# Editing an antibody Fv against a DUF3263 domain-containing protein

Target, a DUF3263 domain-containing protein from Antrihabitans: MKNPENTSRLMLDFACSWRRFGGGPDEDIMVRFGLTAPEYFSRLEGIVKAGHHNLDEQTATEILKVCRRRLWTYRTGHDSLRAPA

Starting Fv and first reference, numbered sequentially along each chain: VH: QVQLQQSGPGLVKPSQTLSLTCGISGDSISSSDSILNWLRQSPSRGLEWLGRTQYRGRWYNDYAVSMKSRITINPDTSRNQFSLQLNSVTPEDTAVYYCARWSFDPSSEEEGETEVWGRGTLVTVSS VL: QSVLTQPPSASGTPGQRVTISCSGSSSNIGLAMTNWYQQVPGKPPKLLIYYNKKRPSGVSDRFSGSKSGTSASLAISGLQSEDEADYYCEAWDRSLKEKVFGGGTKLTVL

The two are predicted to dock like this:
Amino acid sequence: MKNPENTSRLMLDFACSWRRFGGGPDEDIMVRFGLTAPEYFSRLEGIVKAGHHNLDEQTATEILKVCRRRLWTYRTGHDSLRAPA
Amino acid sequence: QVQLQQSGPGLVKPSQTLSLTCGISGDSISSSDSILNWLRQSPSRGLEWLGRTQYRGRWYNDYAVSMKSRITINPDTSRNQFSLQLNSVTPEDTAVYYCARWSFDPSSEEEGETEVWGRGTLVTVSS
Amino acid sequence: QSVLTQPPSASGTPGQRVTISCSGSSSNIGLAMTNWYQQVPGKPPKLLIYYNKKRPSGVSDRFSGSKSGTSASLAISGLQSEDEADYYCEAWDRSLKEKVFGGGTKLTVL
């Protein structure tokens, strides 16, 4: 992570692309960012909450919901095989 | 406000089945994104997660590996309760048993996670 | 014993900063998130820290959590007598497919 602003922008771009598809696979996140998925979503949530981004309100809200859902799954061991009803 | 009420006998003889029930008030046990857990705590082993049940169109159960051969957790939607059965108990199963509900609400603008625990039930396994 | 390893006891005087360690593995703390519970005698455990460092509503900012590699730490600043309790770390273990706890740390306020 040589440039924090560039890394944050790349994380936001990835988040935008995946916001309606569960937030992105763990392996892609590791390859792109060198972060475990829980660490990625924790940092992403912080970036979006800080408000120093150019996202519209709906996109920011969608990304935050994805972050909270993914963090819940890592905390609880909620398996992705258990899709919502 | 969600609350949990535990019930069940406090004394069980070795080789018998331990049965406990946890009632939920303030919400349905089949609410999405909630997980219904049984745990126990003893001086020798500390706090242990025993297993859970969860409704996602149907009920899914997960049990700790050490407990799989003896444990059953059953939801009862008509009574808004979920139960623990632990077969073939020994004195090593003496503990305070807890039920707990862990829930997530992604639509909440406040903190979207809550944990509610029952008060605990001391179960002694003794001849 | 416990999948997660904690010191059995810790102590401090009022106003002091105390840390409690939690040592795990790549299958739990390393890949998942660490949570912390406070248990006052006679009561059930209460969630104190989740997602490594978040505090639920109503938990003082004197409590902070951190994670490095396969280890986690709970810090309590401005120690108060009501902080005297047992503290447990917890994480999901992907290999065991179960929730695992530390053995607990009894904190004494002198």

All structures here were computed, and every statement about binding is a prediction from those models, not a measurement.

## Design 1

Heavy-chain Arg56→Pro (CDR-H2) was paired with heavy-chain Phe104→Lys (CDR-H3). Arg56 had grazed target His78, while Phe104 had packed against target Arg68, Arg69 and Trp72.

The pair was expected to reduce affinity sharply, and the reference stayed. No reliable pose emerged. Lysine beside two arginines probably met repulsion, though proline may also have distorted its loop.

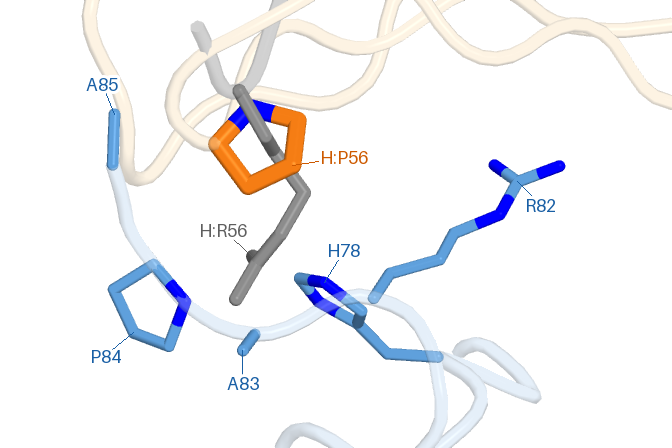
Heavy-chain Arg56→Pro overlaid on the reference pose near target His78 and Arg82, with the old side chain gray, the new orange and target residues blue. The close-ups each come from a single predicted structure, whose polar contacts are dashed; a bond that most other predictions lack is treated as absent in the text.

## Design 2

The edits were heavy-chain Arg56→Lys, heavy-chain Asn61→Leu and light-chain Tyr51→His. Arg56 had brushed target His78, and Asn61 had no lasting contact. Tyr51, in CDR-L2, had rested on target Leu71, Trp72 and Arg75, hydrogen-bonding to Trp72's backbone.

Predicted binding was essentially unchanged, so the reference stood. His51 still packed on Leu71 and Arg75 and bonded to Leu71's backbone instead, suggesting that another polar ring could serve here. Lys56 lay near target Arg69, and Leu61 made only glancing contacts.

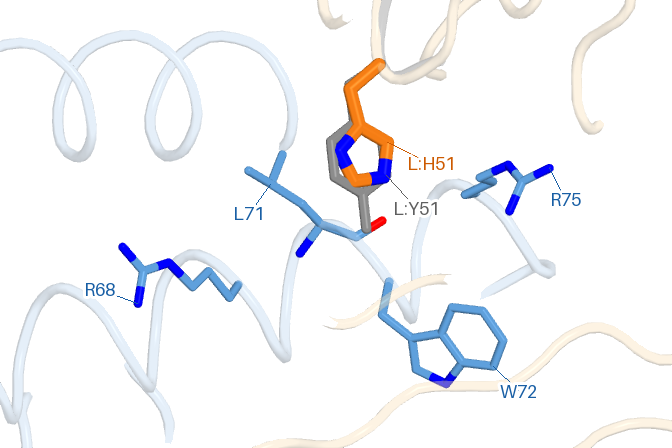
Light-chain Tyr51→His with target Leu71, Trp72 and Arg75.

## Design 3

Heavy-chain Ile35→Asp (CDR-H1) came with light-chain Met33→Leu (CDR-L1). Ile35 had packed on target Trp72 and Thr76, and Met33 on target Pro38 and Leu71.

The modelled interaction got much stronger, and this became the reference. Asp35 kept Thr76, Leu33 lay against Leu71 and target Arg75, and heavy-chain Glu111 gained a salt bridge to target Lys49. An acid may suit this arginine-rich surface, and leucine may fit more snugly, but their contributions could not be separated.

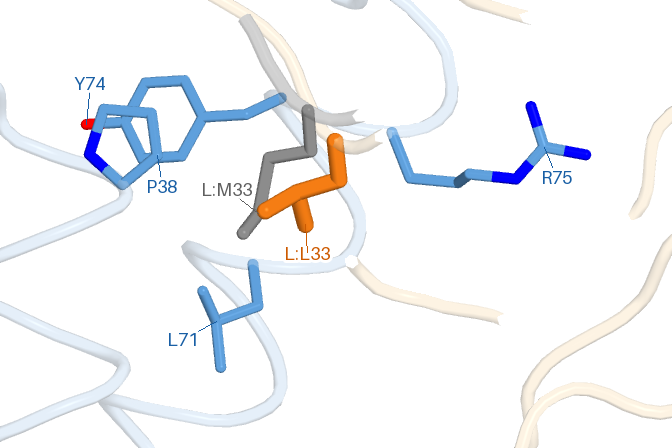
Light-chain Met33→Leu with target Pro38, Leu71, Tyr74 and Arg75.

## Design 4

This design combined heavy-chain Glu111→Ile with light-chain Tyr51→Arg and Lys99→Glu. Glu111 had bridged to target Lys49 while lying near target Glu45. Tyr51 had packed on target Leu71 and Arg75, and Lys99 had sat near Arg75's like charge.

It was expected to be a weaker binder and was dropped. Arg51 formed a salt bridge with Glu45, but Ile111 and Glu99 hardly reached the target. Losing the Lys49 bridge and the ring against Arg75 plausibly outweighed that gain.

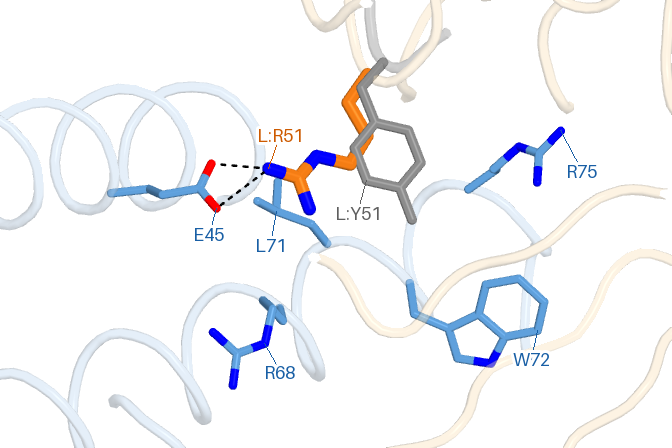
Light-chain Tyr51→Arg with target Glu45, Leu71 and Arg75.

## Design 5

Heavy-chain Asp35→Arg and Trp59→Tyr accompanied light-chain Tyr51→Ala. Asp35 had touched target Thr76, Trp59 had shared a backbone hydrogen bond with target Ala85, and Tyr51 had covered target Leu71 and Arg75.

These edits were predicted to impair binding severely and were discarded. The model found no dependable placement. Reversing a charge near a basic surface and removing the Tyr51 ring were both plausible causes.

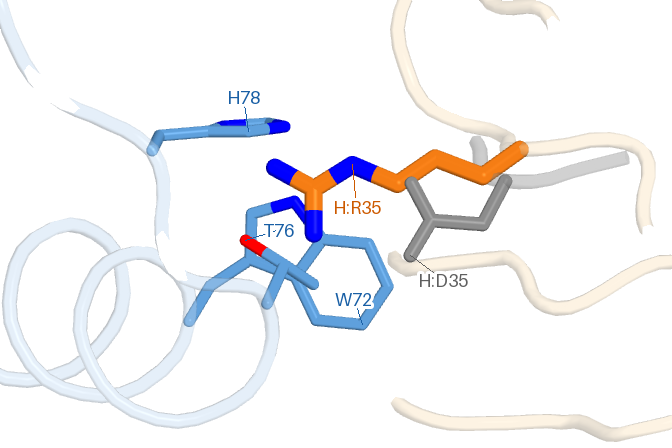
Heavy-chain Asp35→Arg overlaid on the reference pose near target Trp72, Thr76 and His78.

## Design 6

Heavy-chain Tyr60→Asn and Ser103→Gly were made with light-chain Leu33→Gly. Tyr60 had lain along target Arg82, Ala83 and Pro84. Ser103 had skimmed target Trp72, and Leu33 had packed on target Leu71 and Arg75.

The design was far inferior by the score, leaving the reference in place. Asn60 and Gly33 held no steady contacts, and the pose shifted. Stripping packing from two separate patches probably loosened the fit.

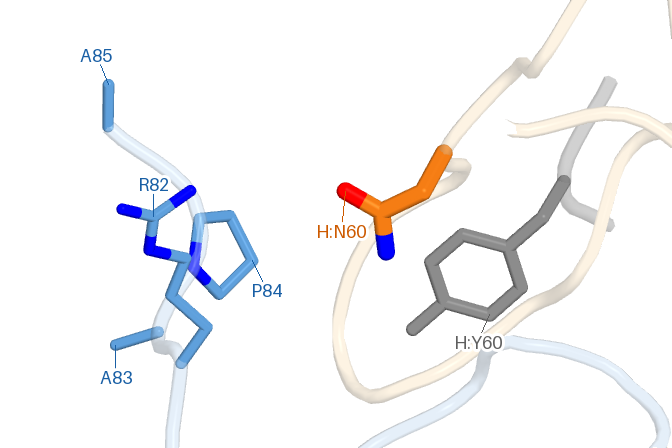
Heavy-chain Tyr60→Asn with target Arg82, Ala83, Pro84 and Ala85.

## Design 7

Heavy-chain Trp102→Tyr (CDR-H3) was paired with light-chain Tyr51→Gly. Trp102 had lightly touched target Trp72 and Arg75, while Tyr51 had leaned on target Leu71 and Arg75.

The modelled interaction got weaker, and neither edit was kept. Tyr102 packed on Trp72 and hydrogen-bonded to Arg75, but Gly51 lost contact, and light-chain Tyr37 and Glu90 released Arg75. The missing ring at position 51 seemed the likelier cost.

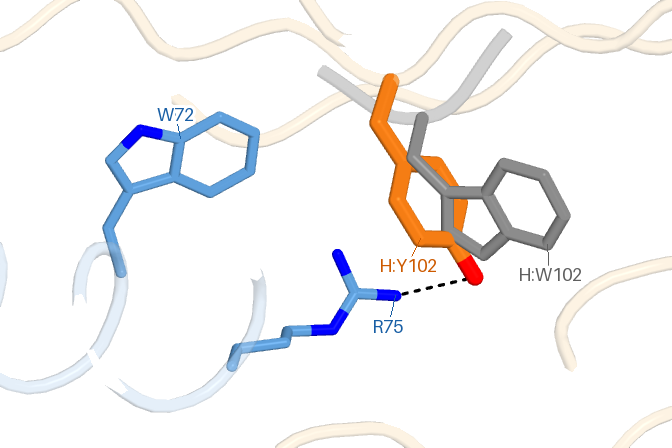
Heavy-chain Trp102→Tyr with target Trp72 and Arg75.

## Design 8

Three tyrosines went in: heavy-chain Gln54→Tyr and Trp102→Tyr, and light-chain Ala32→Tyr. Gln54, in CDR-H2, had hydrogen-bonded to target His78 and Arg82. Trp102 had grazed target Trp72 and Arg75, and Ala32, in CDR-L1, had just reached target Tyr74.

Together they were expected to enhance affinity, making this the new reference. Tyr32 packed on Tyr74 and target Asp79 and hydrogen-bonded to Asp79. Tyr54 rested on His78, which gained a hydrogen bond with heavy-chain Asp35, while Tyr102 only brushed Trp72. The gain probably arose around Asp79 and His78.

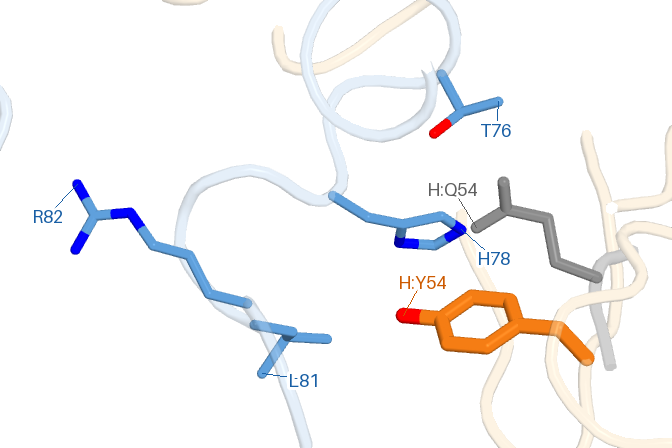
Heavy-chain Gln54→Tyr with target Thr76, His78, Leu81 and Arg82.

## Design 9

Heavy-chain Tyr102→Arg and Ser103→Gly changed adjacent CDR-H3 residues, both of which had only skimmed target Trp72.

A much weaker binder was predicted, and the reference held. Arg102 packed on target Thr76 but brought its charge close to target Arg75. Repulsion was a likely cause, and glycine may also have slackened the loop.

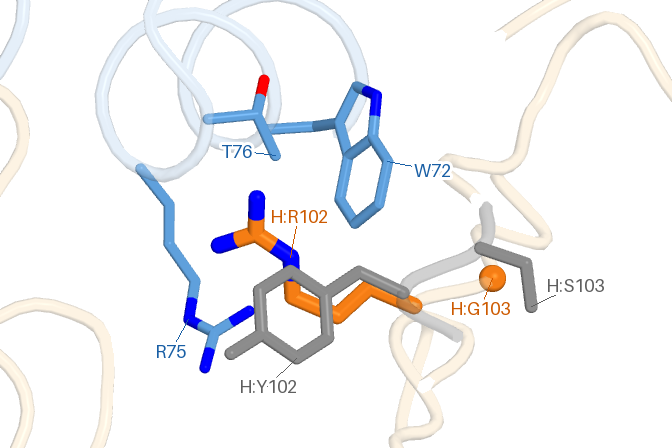
Heavy-chain Tyr102→Arg and Ser103→Gly with target Trp72, Arg75 and Thr76.

## Design 10

Light-chain Tyr32→His and Leu33→Glu altered CDR-L1. Tyr32 had engaged target Tyr74 and Asp79. Leu33 had packed on target Pro38, Leu71, Tyr74 and Arg75, with a backbone hydrogen bond to Tyr74.

The modelled interaction weakened greatly, so both were dropped. His32 and Glu33 hydrogen-bonded to the backbones of Tyr74 and Arg75, respectively, but the packing and the Asp79 bond vanished. Even beside an arginine, an acid apparently suited this largely nonpolar patch poorly.

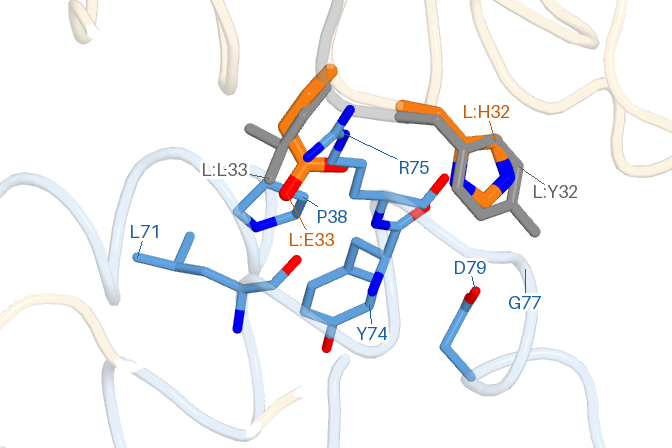
Light-chain Leu33→Glu and Tyr32→His with target Pro38, Leu71, Tyr74, Arg75 and Asp79.

## Design 11

Heavy-chain Pro106→Tyr (CDR-H3) joined light-chain Leu31→Val and Tyr32→Ala. Pro106 had brushed target Lys65 and Arg69, and Leu31 target Pro38 and Tyr74. Tyr32 had held Tyr74 and target Asp79.

The combination was predicted to impair binding and was set aside. Tyr106 spread across target Lys65, Arg68, Arg69, Trp72 and Pro84, but heavy-chain Asp33 and Phe104 lost Arg69. Val31 and Ala32 made only faint contact. The new ring seemingly displaced useful contacts without repaying the loss of Tyr32.

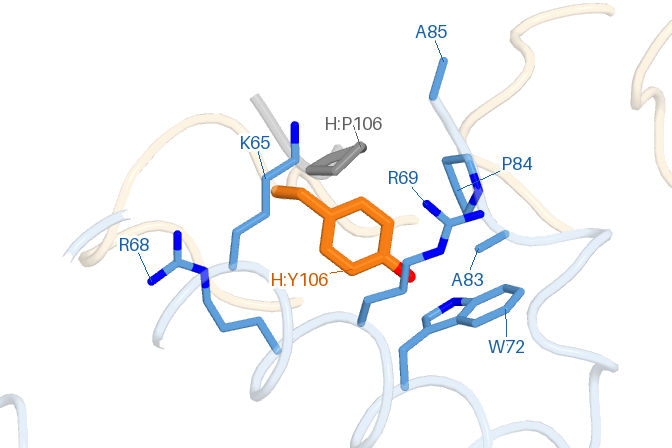
Heavy-chain Pro106→Tyr with target Lys65, Arg68, Arg69, Trp72 and Pro84.

## Design 12

Heavy-chain Tyr54→Leu came with light-chain Tyr32→Asn and Asn35→Tyr, both in CDR-L1. Tyr54 had packed on target His78, Tyr32 on target Tyr74 and Asp79, and Asn35 on target Arg75.

Expected affinity fell steeply, and the reference remained. Leu54 and Tyr35 kept their partners, but Asn32 only hydrogen-bonded to Tyr74's backbone. Heavy-chain Asp35 lost His78, and light-chain Leu33 lost target Leu71. Asn32 was probably too short, and Tyr35 may have crowded its neighbours.

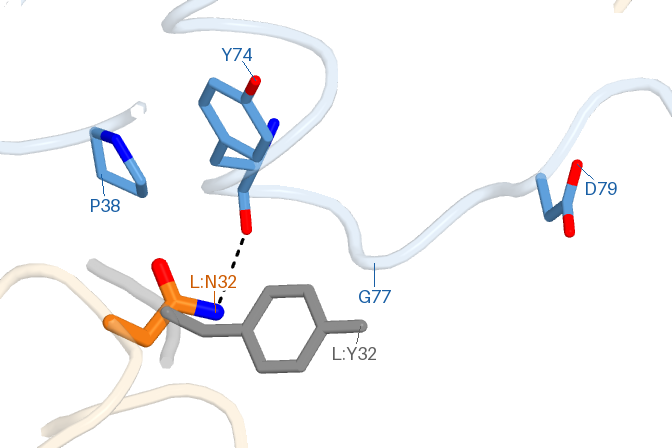
Light-chain Tyr32→Asn with target Pro38, Tyr74, Gly77 and Asp79.

## Design 13

The edits were heavy-chain Arg52→Met and light-chain Leu33→Tyr and Tyr51→Ala. Arg52, in CDR-H2, had hydrogen-bonded to target His78 and the target Thr76 backbone. Leu33 and Tyr51 had both packed on target Leu71 and Arg75.

By the score this was far inferior, and it was rejected. No trustworthy pose formed. Lost hydrogen bonds, extra bulk at position 33 or the gap at 51 could each have contributed.

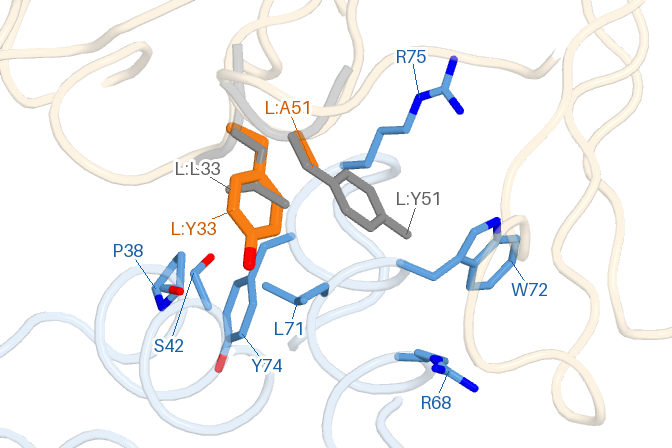
Light-chain Leu33→Tyr and Tyr51→Ala overlaid on the reference pose near target Pro38, Leu71, Trp72 and Arg75.

## Design 14

Heavy-chain Asp33→Gly (CDR-H1) accompanied light-chain Tyr32→Phe and Trp92→Leu (CDR-L3). Asp33 had formed a salt bridge with target Arg69. Tyr32 had hydrogen-bonded to target Asp79, and Trp92 had covered target Thr76 and Gly77.

The set was expected to reduce affinity greatly and was not kept. Leu92 packed along target Tyr74 through Gly77, but the salt bridge was gone and Phe32 merely grazed Tyr74. Light-chain Leu33 also lost Tyr74 and target Leu71, hinting that the Tyr32 hydroxyl had helped seat CDR-L1.

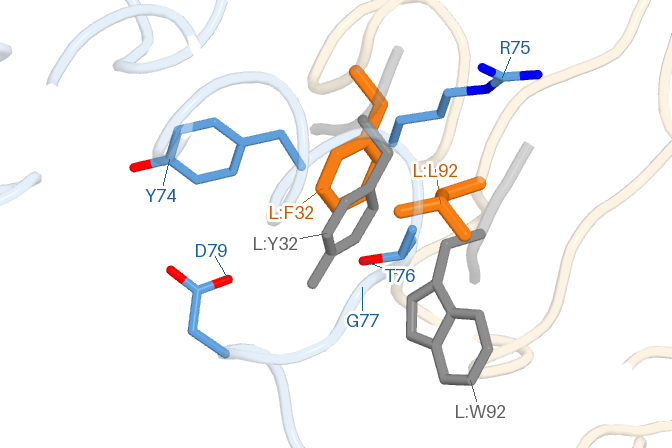
Light-chain Trp92→Leu and Tyr32→Phe with target Tyr74, Thr76, Gly77 and Asp79.

## Design 15

Heavy-chain Ser107→Asp (CDR-H3) was combined with light-chain Asn35→Gly and Asn52→Asp (CDR-L2). Only Asn35 had made steady contact, against target Arg75.

These edits were predicted to improve binding and entered the reference. Asp107 formed a salt bridge with target Lys65, while Gly35 and Asp52 had no lasting contacts. The bridge was the most visible explanation, though no edit was tested alone.

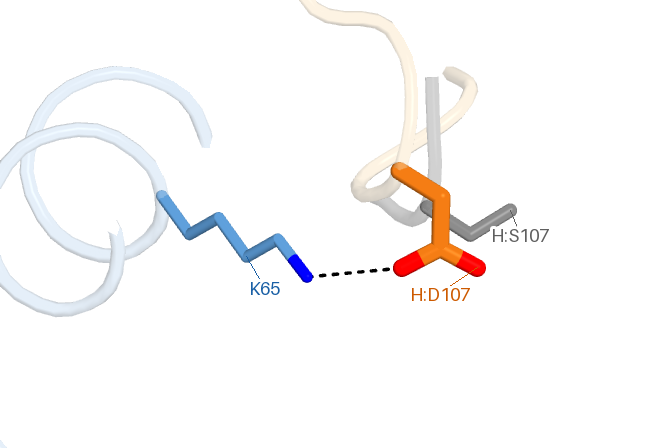
Heavy-chain Ser107→Asp with target Lys65.

## What the predictions favored

Design 15 was the best overall, combining the edits of designs 3, 8 and 15. It had a confidently modelled interface and was expected to bind far more strongly than the start.

Final Fv: VH: QVQLQQSGPGLVKPSQTLSLTCGISGDSISSSDSDLNWLRQSPSRGLEWLGRTYYRGRWYNDYAVSMKSRITINPDTSRNQFSLQLNSVTPEDTAVYYCARYSFDPDSEEEGETEVWGRGTLVTVSS VL: QSVLTQPPSASGTPGQRVTISCSGSSSNIGLYLTGWYQQVPGKPPKLLIYYDKKRPSGVSDRFSGSKSGTSASLAISGLQSEDEADYYCEAWDRSLKEKVFGGGTKLTVL

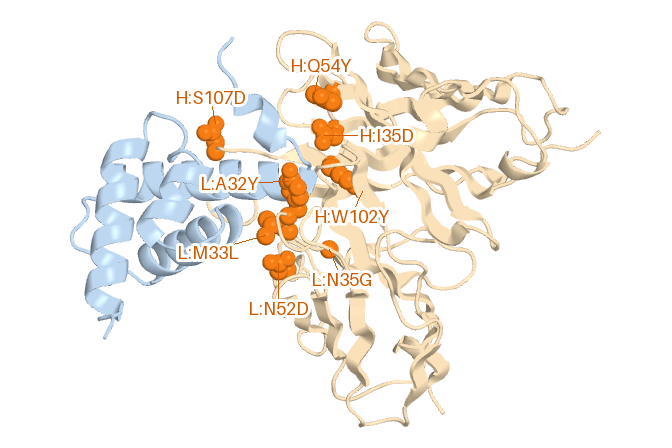
The final complex, with the target pale blue, the binder pale orange and side chains differing from the start as orange spheres.

Because edits came in groups, the preferences at single positions were inferred. The predictions favored acids facing the target's basic helix: heavy-chain Asp107 at Lys65, Asp33 at Arg69, and Glu113 and Glu115 at Arg75. They also favored rings along that helix, with heavy-chain Phe104 on target Arg68, Arg69 and Trp72, and light-chain Tyr51 on target Leu71, Trp72 and Arg75. Histidine appeared tolerable at position 51.

The target's Pro38, Leu71 and Tyr74 patch suited a medium-sized aliphatic residue, light-chain Leu33. Beside it, light-chain Tyr32 supplied both a ring for Tyr74 and a hydroxyl for target Asp79, which also paired with light-chain Arg94. Heavy-chain Asp35, Arg52 and Tyr54 surrounded target His78, and light-chain Trp92 covered target Thr76 and Gly77.

The predictions disfavored designs with positive charge at heavy-chain 35, 102 or 104, glycine at heavy-chain 103, or small residues at light-chain 51. Every design that replaced light-chain Tyr32 or Leu33 also scored lower, even when it gained contacts elsewhere.